# A nanobody interface with an Acinetobacter DUF4154 domain-containing protein

Target sequence: MLSQLATAGYTHNPYSLTLAILSYTKWNSQKPLFCVLEDRDVALVFQQEIQHKKYSFNVKSISERDLNNNSCDIIFFSQNISFAQQNNIIKNSFRPFMLSFTMNSTECEGLIIFCLYKRKDQYTFNLNLDSLSRSKLHIDPRVLLLAKNMEGI

Starting nanobody, numbered sequentially along the chain: QVQLQESGGGLVQPGGSLRLSCTASESILLLYSMGWYRQISGKERELVARIKTGDGSTDYSDSVKGRFTITRDNTKNTVYLQMNSLKRGDTAVYYCNAIEGPYPTGGEIWGQGTQVTVSS

Predicted structure:
């Protein structure tokens, strides 16, 4: 999967889609900390894309234990972590201005803001509006156009 | 993601004119800015002209001010670079560039480039 990720566009690539979503977020930090929970291979994929597109994110793979010692601006959950545990982690580590992503829920019911999923061989997402509101993040609503290809055509 | 396609490059005599076009695969309202960079052989890629999507404001390098004009057509998702009074020093590969999203901190998007050659 990592080699395929490096060659695919973001509609077939959840990591490129994640970074596209981040372009619609208003960041106050000069170098937001992008934390990938417990998945070094995924963190390396993000690092390559971040460098290629010249984002100013600082990406690292981080353990749950180290989460409270790091001020993560973005949390991307590994698929190895169940959706229930992902929500527990957010509940116990909540901070304003923290953006969160998972691939382990389509319905996006819980505390995570963006839930990525695959539909008809393309990646898209659902957005949890209550979780977004609690975060106090500003996300430009045009982000929804990244997902619009699902039904109307 | 948004893709950029350039056209309009070619061979032109000094003093002549060319118009470059860059068409985006999605609405340019999804972009913070679009613009043109060029790479003169043996040099680093440099800004030529940029237009911000929001207010239409433009920025030009000193070397092209008064000779080049950037414009946009939102209905065709296209930006244009009108190049007048071309000089041999304008010979370069010209690249379309955009910043994704509504903020200047968005990701960079590049076209494949189009060659402009100014020669007698």
């Amino acid at each position: 999967m990592l080699s395929q990720l490096a060659t695919a566009g973001y509609t077939h690539n959840p990591y490129s889609l994640t970074l596209a979503i981040l372009s619609y977020t208003k960041w106050n930090s000069q170098k937001p900390l992008f934390c990938v929970l417990e998945d070094r291979d995924v963190a390396l994929v993000f690092q390559q894309e971040i460098q290629h597109k010249k984002y100013s994110f600082n990406v690292k793979s981080i353990s749950e234990r180290d989460l409270n010692n790091n001020s993560c601006d973005i949390i991307f959950f590994s698929q190895n972590i169940s959706f229930a545990q992902q929500n527990n982690i957010i509940k116990n580590s909540f901070r304003p201005f923290m953006l969160s992503f998972t691939m382990n829920s389509t319905e996006c019911e819980g505390l995570i803001i963006f839930c990525l999923y695959k539909r008809k061989d393309q990646y898209t997402f659902n957005l949890n509006l209550d979780s977004l509101s609690r975060s106090k993040l500003h996300i430009d609503p045009r982000v929804l156009l990244l997902a619009k290809n699902m039904e109307g055509i | 993601q948004v893709q950029l396609q350039e056209s309009g490059g070619g061979l032109v005599q000094p003093g002549g004119s060319l118009r470059l076009s860059c068409t985006a695969s999605e609405s340019i309202l999804l972009l913070y800015s679009m613009g043109w960079y060029r790479q003169i052989s043996g040099k680093e890629r440099e800004l030529v002209a940029r237009i911000k999507t929001g207010d239409g404001s433009t920025d030009y390098s000193d070397s092209v001010k008064g000779r080049f004009t950037i414009t946009r057509d939102n209905t065709k998702n296209t930006v244009y670079l009108q190049m007048n009074s071309l000089k041999r020093g304008d010979t370069a590969v010209y690249y379309c560039n955009a910043i994704e999203g509504p903020y200047p901190t968005g990701g960079e998007i590049w076209g494949q480039g189009t060659q402009v050659t100014v020669s007698s």

All structures and binding outcomes here are computational predictions, and none has been measured.

## The CDR3 loop and binder position 30

Problem: Does Tyr103Phe/Gly106Ser in the binder's CDR3 cost any binding?

Solution: Yes, predicted binding falls, and the starting design stays. Binder Tyr103 rests against target Tyr24, Thr25 and Lys26, while Gly106 grazes target Ser23 and Tyr55. The candidate cannot be placed reliably, so contacts cannot show whether the lost hydroxyl or the added serine is responsible.

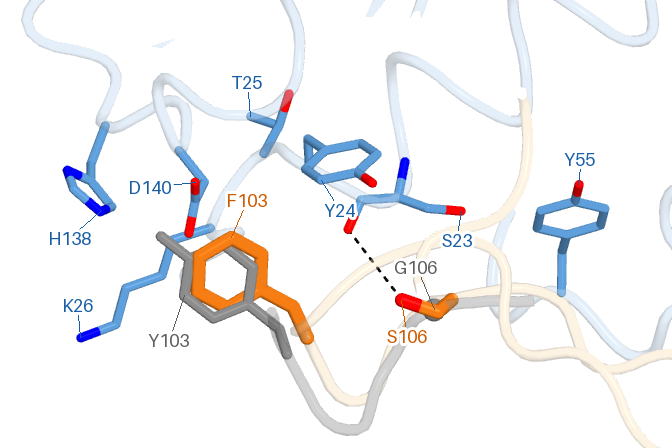
Tyr103Phe/Gly106Ser is shown near target Tyr24, Lys26 and Tyr55, with old side chains gray, new ones orange and target residues blue. Each close-up shows one of several predicted models, with close polar atoms joined by dashes; the text goes by what most predictions agree on, which may be fewer bonds.

Problem: Does Glu100Leu/Pro102Asp compromise recognition of the target?

Solution: Yes, predicted recognition suffers greatly. In CDR3, Glu100 lies against target Ser23, and Pro102 against target Tyr24 and Asp140. No dependable pose emerges. The new aspartate may repel target Asp140, but its effect is not isolated.

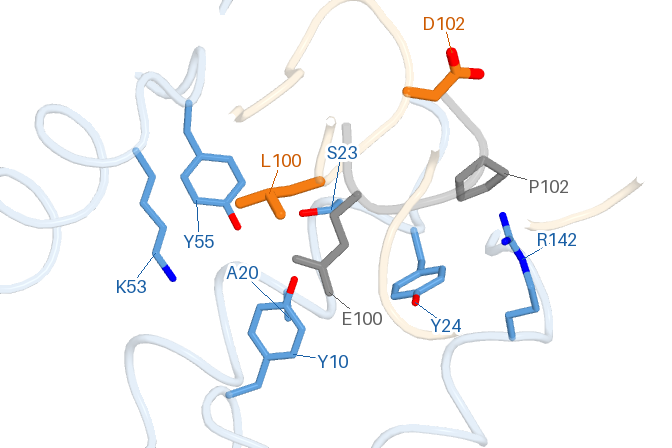
Glu100Leu/Pro102Asp is shown with target Ser23, Tyr24 and Arg142.

Problem: Does Leu30Tyr/Gly106Ser improve complementarity with the target?

Solution: No, modelled binding worsens. Leu30 in CDR1 contacts target Arg142 and Leu145; tyrosine keeps the latter and hydrogen-bonds through its backbone to target Tyr24. Binder Ser106 bonds to the backbone of target Ser23.

The binder shifts, and its Glu100 gains a salt bridge to target Lys53. However, binder Leu29 and Gly107 lose their backbone bonds to target Arg142 and Ser23, which may outweigh the gains.

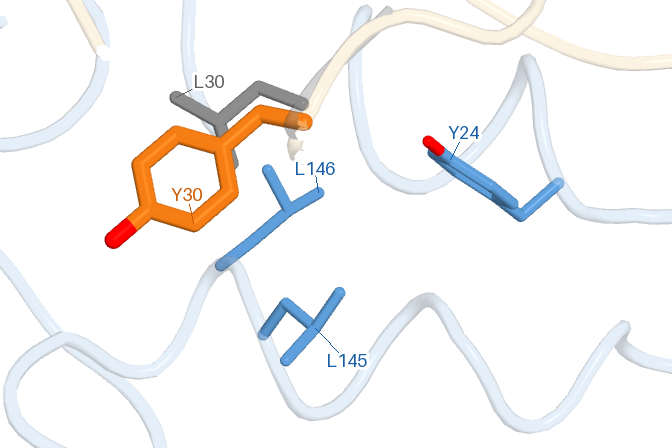
Leu30Tyr is shown with target Tyr24, Leu145 and Leu146, the old binder laid onto the new pose.

Problem: Is the Gly101Met/Glu108His candidate a poorer binder than the best design so far?

Solution: Yes, it is predicted to be far poorer. In CDR3, Gly101 skims target Ser23 and Tyr24, while Glu108 pairs backbones with target Lys53 and leans on Lys54. The new pose is uncertain. Methionine may crowd the loop, and histidine removes a negative charge beside the lysines.

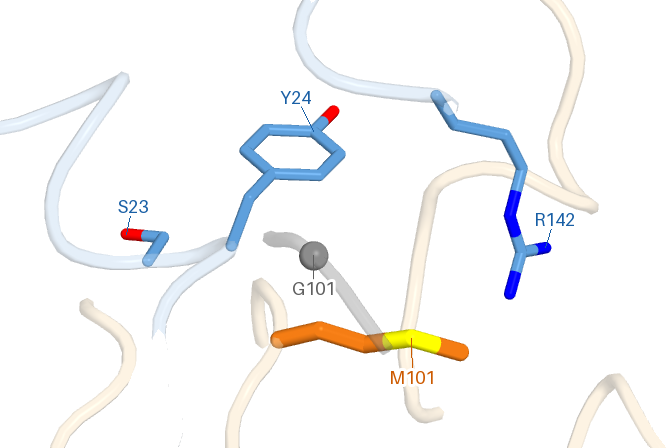
Gly101Met is laid onto the earlier pose beside target Ser23, Tyr24 and Arg142.

Problem: How does the Gly101Tyr/Gly107Asn candidate bind compared with the best design so far?

Solution: It is expected to bind far more weakly. Both CDR3 glycines lie near target Ser23, to which binder Gly107 makes a backbone hydrogen bond. No reliable pose results, perhaps because the loop needs glycine's small size or backbone freedom.

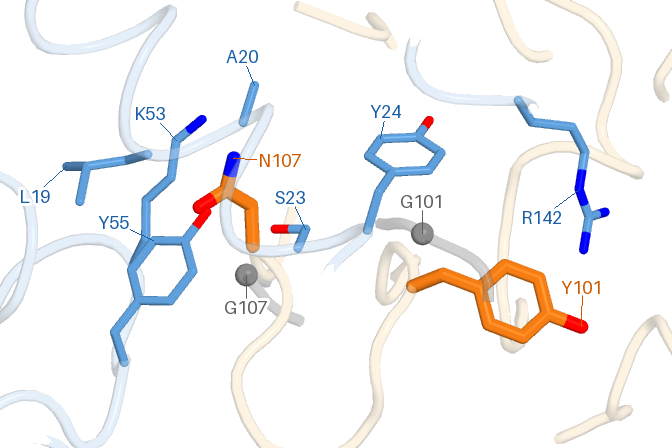
Gly101Tyr/Gly107Asn is laid onto the earlier pose near target Ser23, Tyr24 and Tyr55.

Problem: Does Glu100Gln cost any binding?

Solution: No, predicted binding holds about level, and the starting design is kept. The neutral amide preserves contact with target Ser23 and adds packing and a hydrogen bond with Tyr24, without evident benefit.

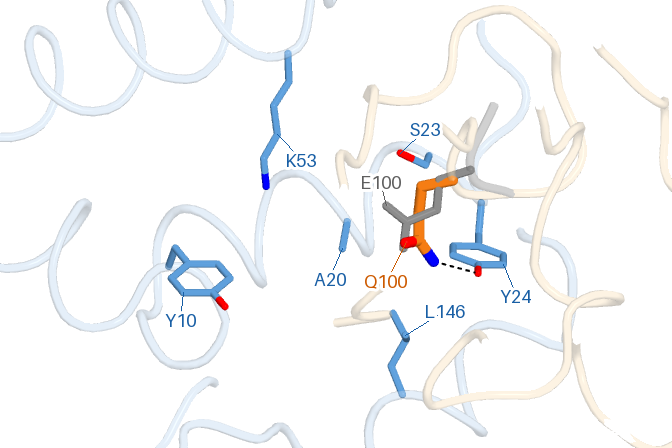
Glu100Gln is shown with target Tyr10, Ser23 and Tyr24.

Problem: Does Leu30Arg/Glu100Ile compromise recognition?

Solution: No, predicted recognition improves, making this the best design so far. In a shifted pose, binder position 30 leaves target Arg142 and Leu145 for Tyr10, His12 and Leu146, hydrogen-bonding to His12. Binder position 100 trades target Ser23 for Ala20 and Tyr55.

Some earlier backbone bonds disappear, but binder Tyr32 now meets target Arg142, and binder Thr105 meets target Trp27 and Pro32. Arginine's reach and isoleucine's nonpolar surface could each contribute.

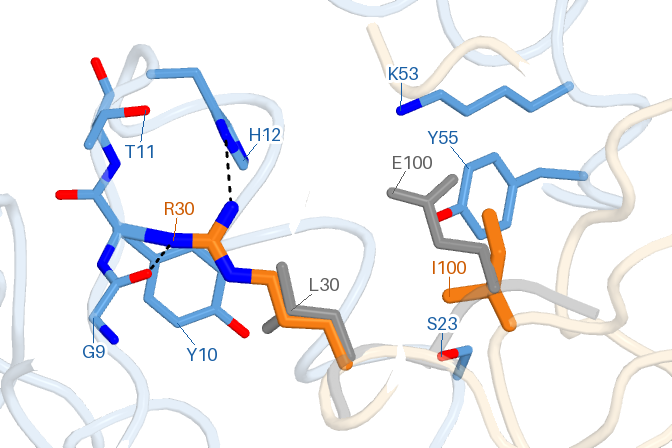
Leu30Arg/Glu100Ile is shown with target Tyr10, His12 and Tyr55, the old binder laid onto the new pose.

## The CDR1 loop and binder position 105

Problem: Does Glu26Thr/Ser27His improve complementarity?

Solution: Yes, modelled binding improves, and both CDR1 substitutions carry forward. Binder Glu26 lies against target His12, whereas threonine only brushes target Gly9. Binder Ser27 has no steady partner, whereas histidine reaches target Met150.

Elsewhere, binder Gln1 gains hydrogen bonds to target Ser16, Glu49 and Lys53, and binder Ile100 leaves target Tyr55. A ring against methionine plausibly helps, though neither substitution is tested alone.

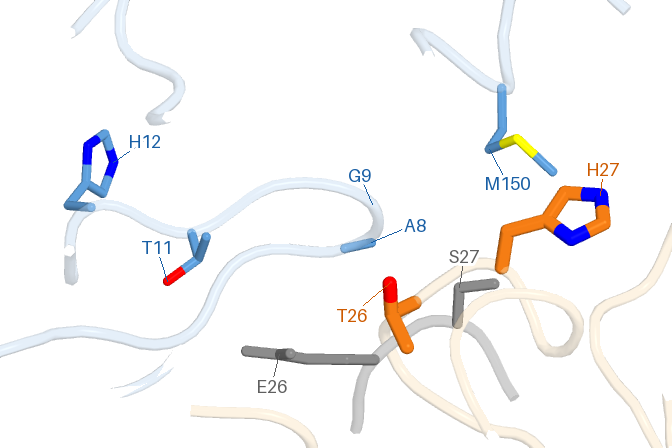
Glu26Thr/Ser27His is shown with target Gly9, His12 and Met150.

Problem: Is the Thr105Asn candidate a poorer binder than the best design so far?

Solution: Yes, it is predicted to be much poorer. Thr105 in CDR3 nestles against target Trp27, Pro32 and Phe57 and pairs backbones with Ser56. This substitution alone leaves the pose unresolved. Threonine's branched shape and methyl group probably suit the backbone pairing and nonpolar surroundings better than an amide does.

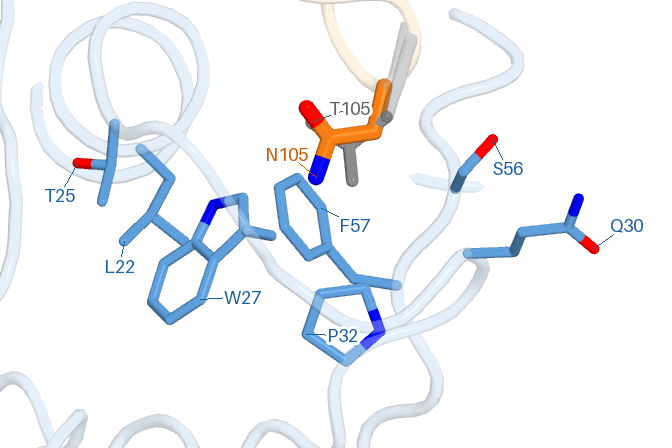
Thr105Asn is shown with target Trp27, Pro32, Ser56 and Phe57.

Problem: How does the Arg30Glu/Thr105Leu candidate bind compared with the best design so far?

Solution: Its computed binding is far weaker. Binder Arg30 by now lies along target Leu146 and Met150 and bonds to the backbone of Lys148. Glutamate cannot donate such a bond, and leucine may be too bulky for the threonine's site. Without a trustworthy pose, both explanations remain tentative.

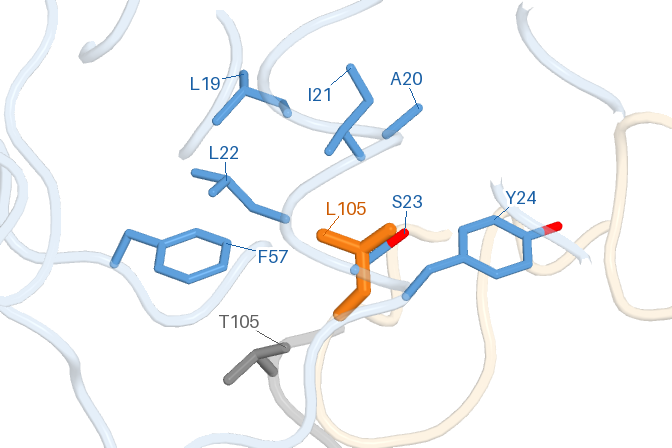
Thr105Leu is laid onto the earlier pose near target Leu22, Ser23 and Phe57.

Problem: Does His27Leu/Tyr32Gln cost any binding?

Solution: Yes, the predicted loss is large. These CDR1 rings contact target Met150 and Arg142, respectively, and the candidate has no convincing placement. Losing either flat surface might matter, since rings pack well against both methionine and arginine.

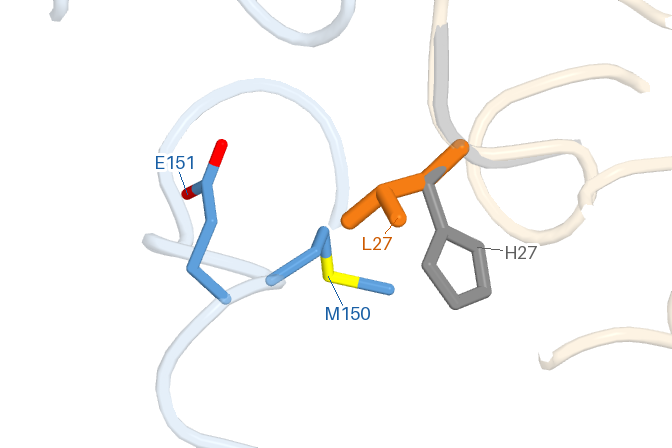
His27Leu is laid onto the earlier pose beside target Met150 and Glu151.

## The middle of CDR3 and neighbouring CDR1

Problem: Does Leu29Asp/Gly101Glu compromise recognition?

Solution: Yes, predicted recognition is severely compromised. Leu29 in CDR1 touches target Met150, and binder Gly101 sits lightly by target Ser23 and Tyr24. The new contacts are unknown, but burying a carboxylate at either site could be costly.

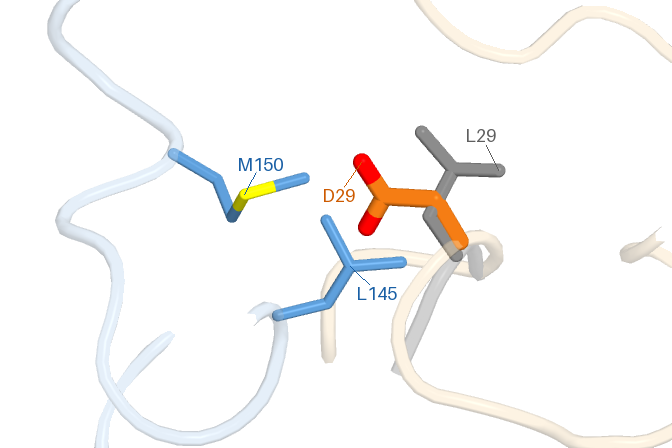
Leu29Asp is laid onto the earlier pose beside target Leu145 and Met150.

Problem: Does Gly101His/Gly107Lys improve complementarity?

Solution: No, modelled binding worsens sharply, with no reliable pose. Binder Gly107 now skirts target Lys53, Lys54 and Tyr55, where another lysine may be repelled. Histidine may also crowd target Ser23 and Tyr24.

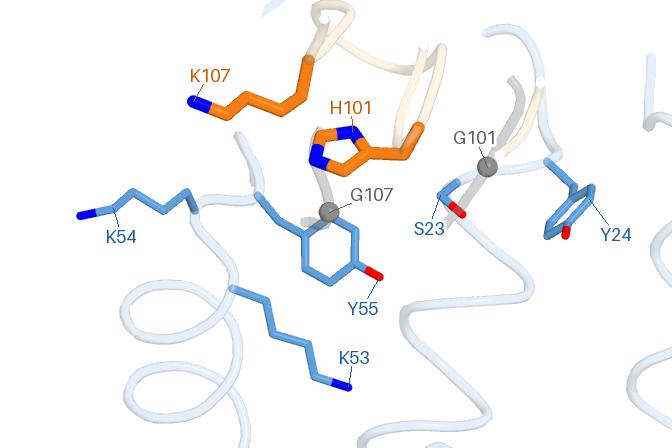
Gly101His/Gly107Lys is shown with target Ser23, Tyr24, Lys53 and Lys54.

Problem: Is the Arg30Leu/Pro102Ile candidate a poorer binder than the best design so far?

Solution: Yes, it is predicted to be poorer. Binder Leu30 contacts target Tyr24, Arg142, Leu145 and Leu146 but lacks arginine's bond to target Lys148. Binder Ile102 keeps proline's partners, target Tyr24 and Asp140, and adds a backbone bond with Ser23.

The pose shifts, forming new hydrogen bonds but separating binder Gln1, His27 and Ile100 from target Glu49, Met150 and Ala20, respectively. Those losses may outweigh the local gains.

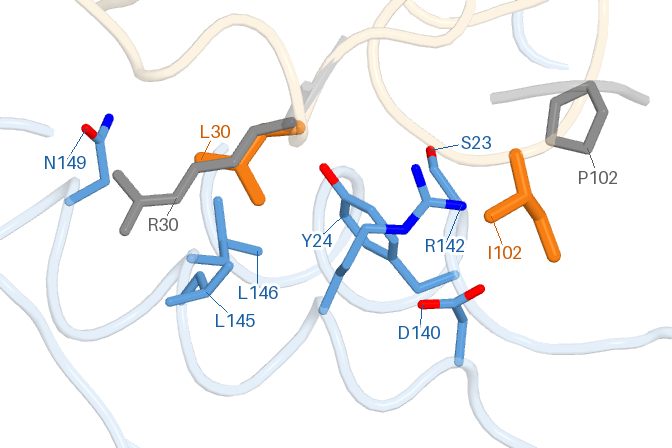
Arg30Leu/Pro102Ile is shown with target Tyr24, Asp140 and Leu145, the old binder laid onto the new pose.

Problem: How does the Ile100Gln candidate bind compared with the best design so far?

Solution: It is predicted to bind more tightly and is carried forward. Glutamine keeps isoleucine's contact with target Ala20 and its backbone bond to Tyr24, while adding packing against target Tyr10 and Ser23 and a hydrogen bond to Tyr10. Binder Arg30 gains target Gly9 and Leu145, and binder Gly107 pairs backbones with target Lys53, although binder Thr105 leaves target Trp27 and Pro32.

The amide seems to suit this partly polar site. Glutamine offers no advantage over glutamate in the starting design, so its value may depend on the pose and on what it replaces.

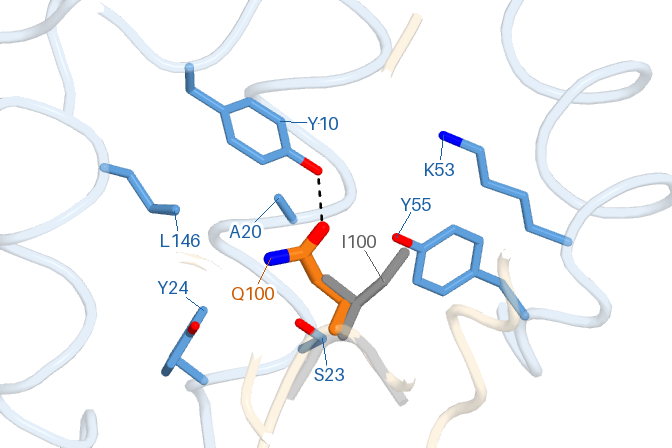
Ile100Gln is shown with target Tyr10, Ala20, Ser23 and Tyr24.

Problem: Does Gly101Asn/Pro104Asn cost any binding?

Solution: Yes, predicted binding drops steeply. The backbone of binder Gly101 now bonds to target Ser23, while binder Pro104 only grazes target Ser56. The candidate's placement is uncertain; replacing glycine or proline may disturb the loop's shape.

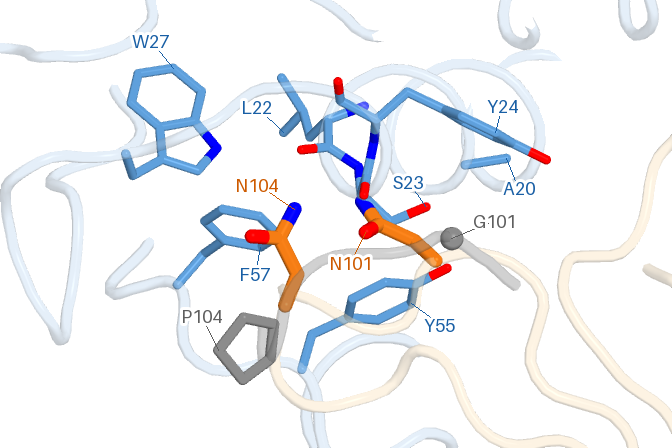
Gly101Asn/Pro104Asn is laid onto the earlier pose near target Ser23, Tyr24 and Phe57.

## The whole interface

The best design overall carries Glu26Thr/Ser27His/Leu30Arg/Glu100Gln. It is predicted to bind far better than the starting design, with a confidently modelled interface.

Final sequence: QVQLQESGGGLVQPGGSLRLSCTASTHILRLYSMGWYRQISGKERELVARIKTGDGSTDYSDSVKGRFTITRDNTKNTVYLQMNSLKRGDTAVYYCNAIQGPYPTGGEIWGQGTQVTVSS

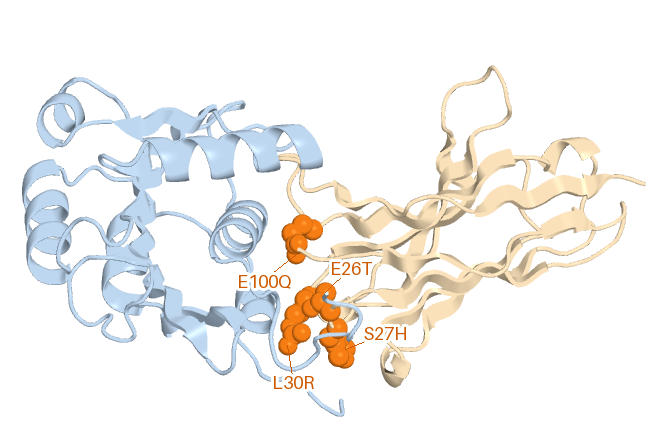
The final complex shows the target in pale blue, the binder in pale orange and the substituted side chains as orange spheres.

In CDR1, the predictions favor a long hydrogen-bond donor at position 30, where arginine reaches the backbone of target Ala8, Gly9, Leu145 and Lys148. They also favor packing side chains: binder His27 and Leu29 against target Met150, and binder Tyr32 against target Arg142. These preferences all come from paired substitutions. Framework Gln1, never varied, adds hydrogen bonds.

In CDR3, single substitutions support glutamine over isoleucine at 100, beside target Tyr10, and threonine over asparagine at 105, beside target Ser56 and Phe57. The favored loop keeps the rings of Pro102 and Tyr103 against target Tyr24, and uses the backbones of Gly101, Gly107 and Glu108 to bond with target Ser23 and Lys53.

The predictions argue against acidic residues at binder positions 29, 30 and 102, and against replacing the glycines at 101, 106 and 107, although each such change is tested only alongside another. The most repeated warning concerns binder Gly101: every candidate that enlarges it is predicted to bind far more weakly.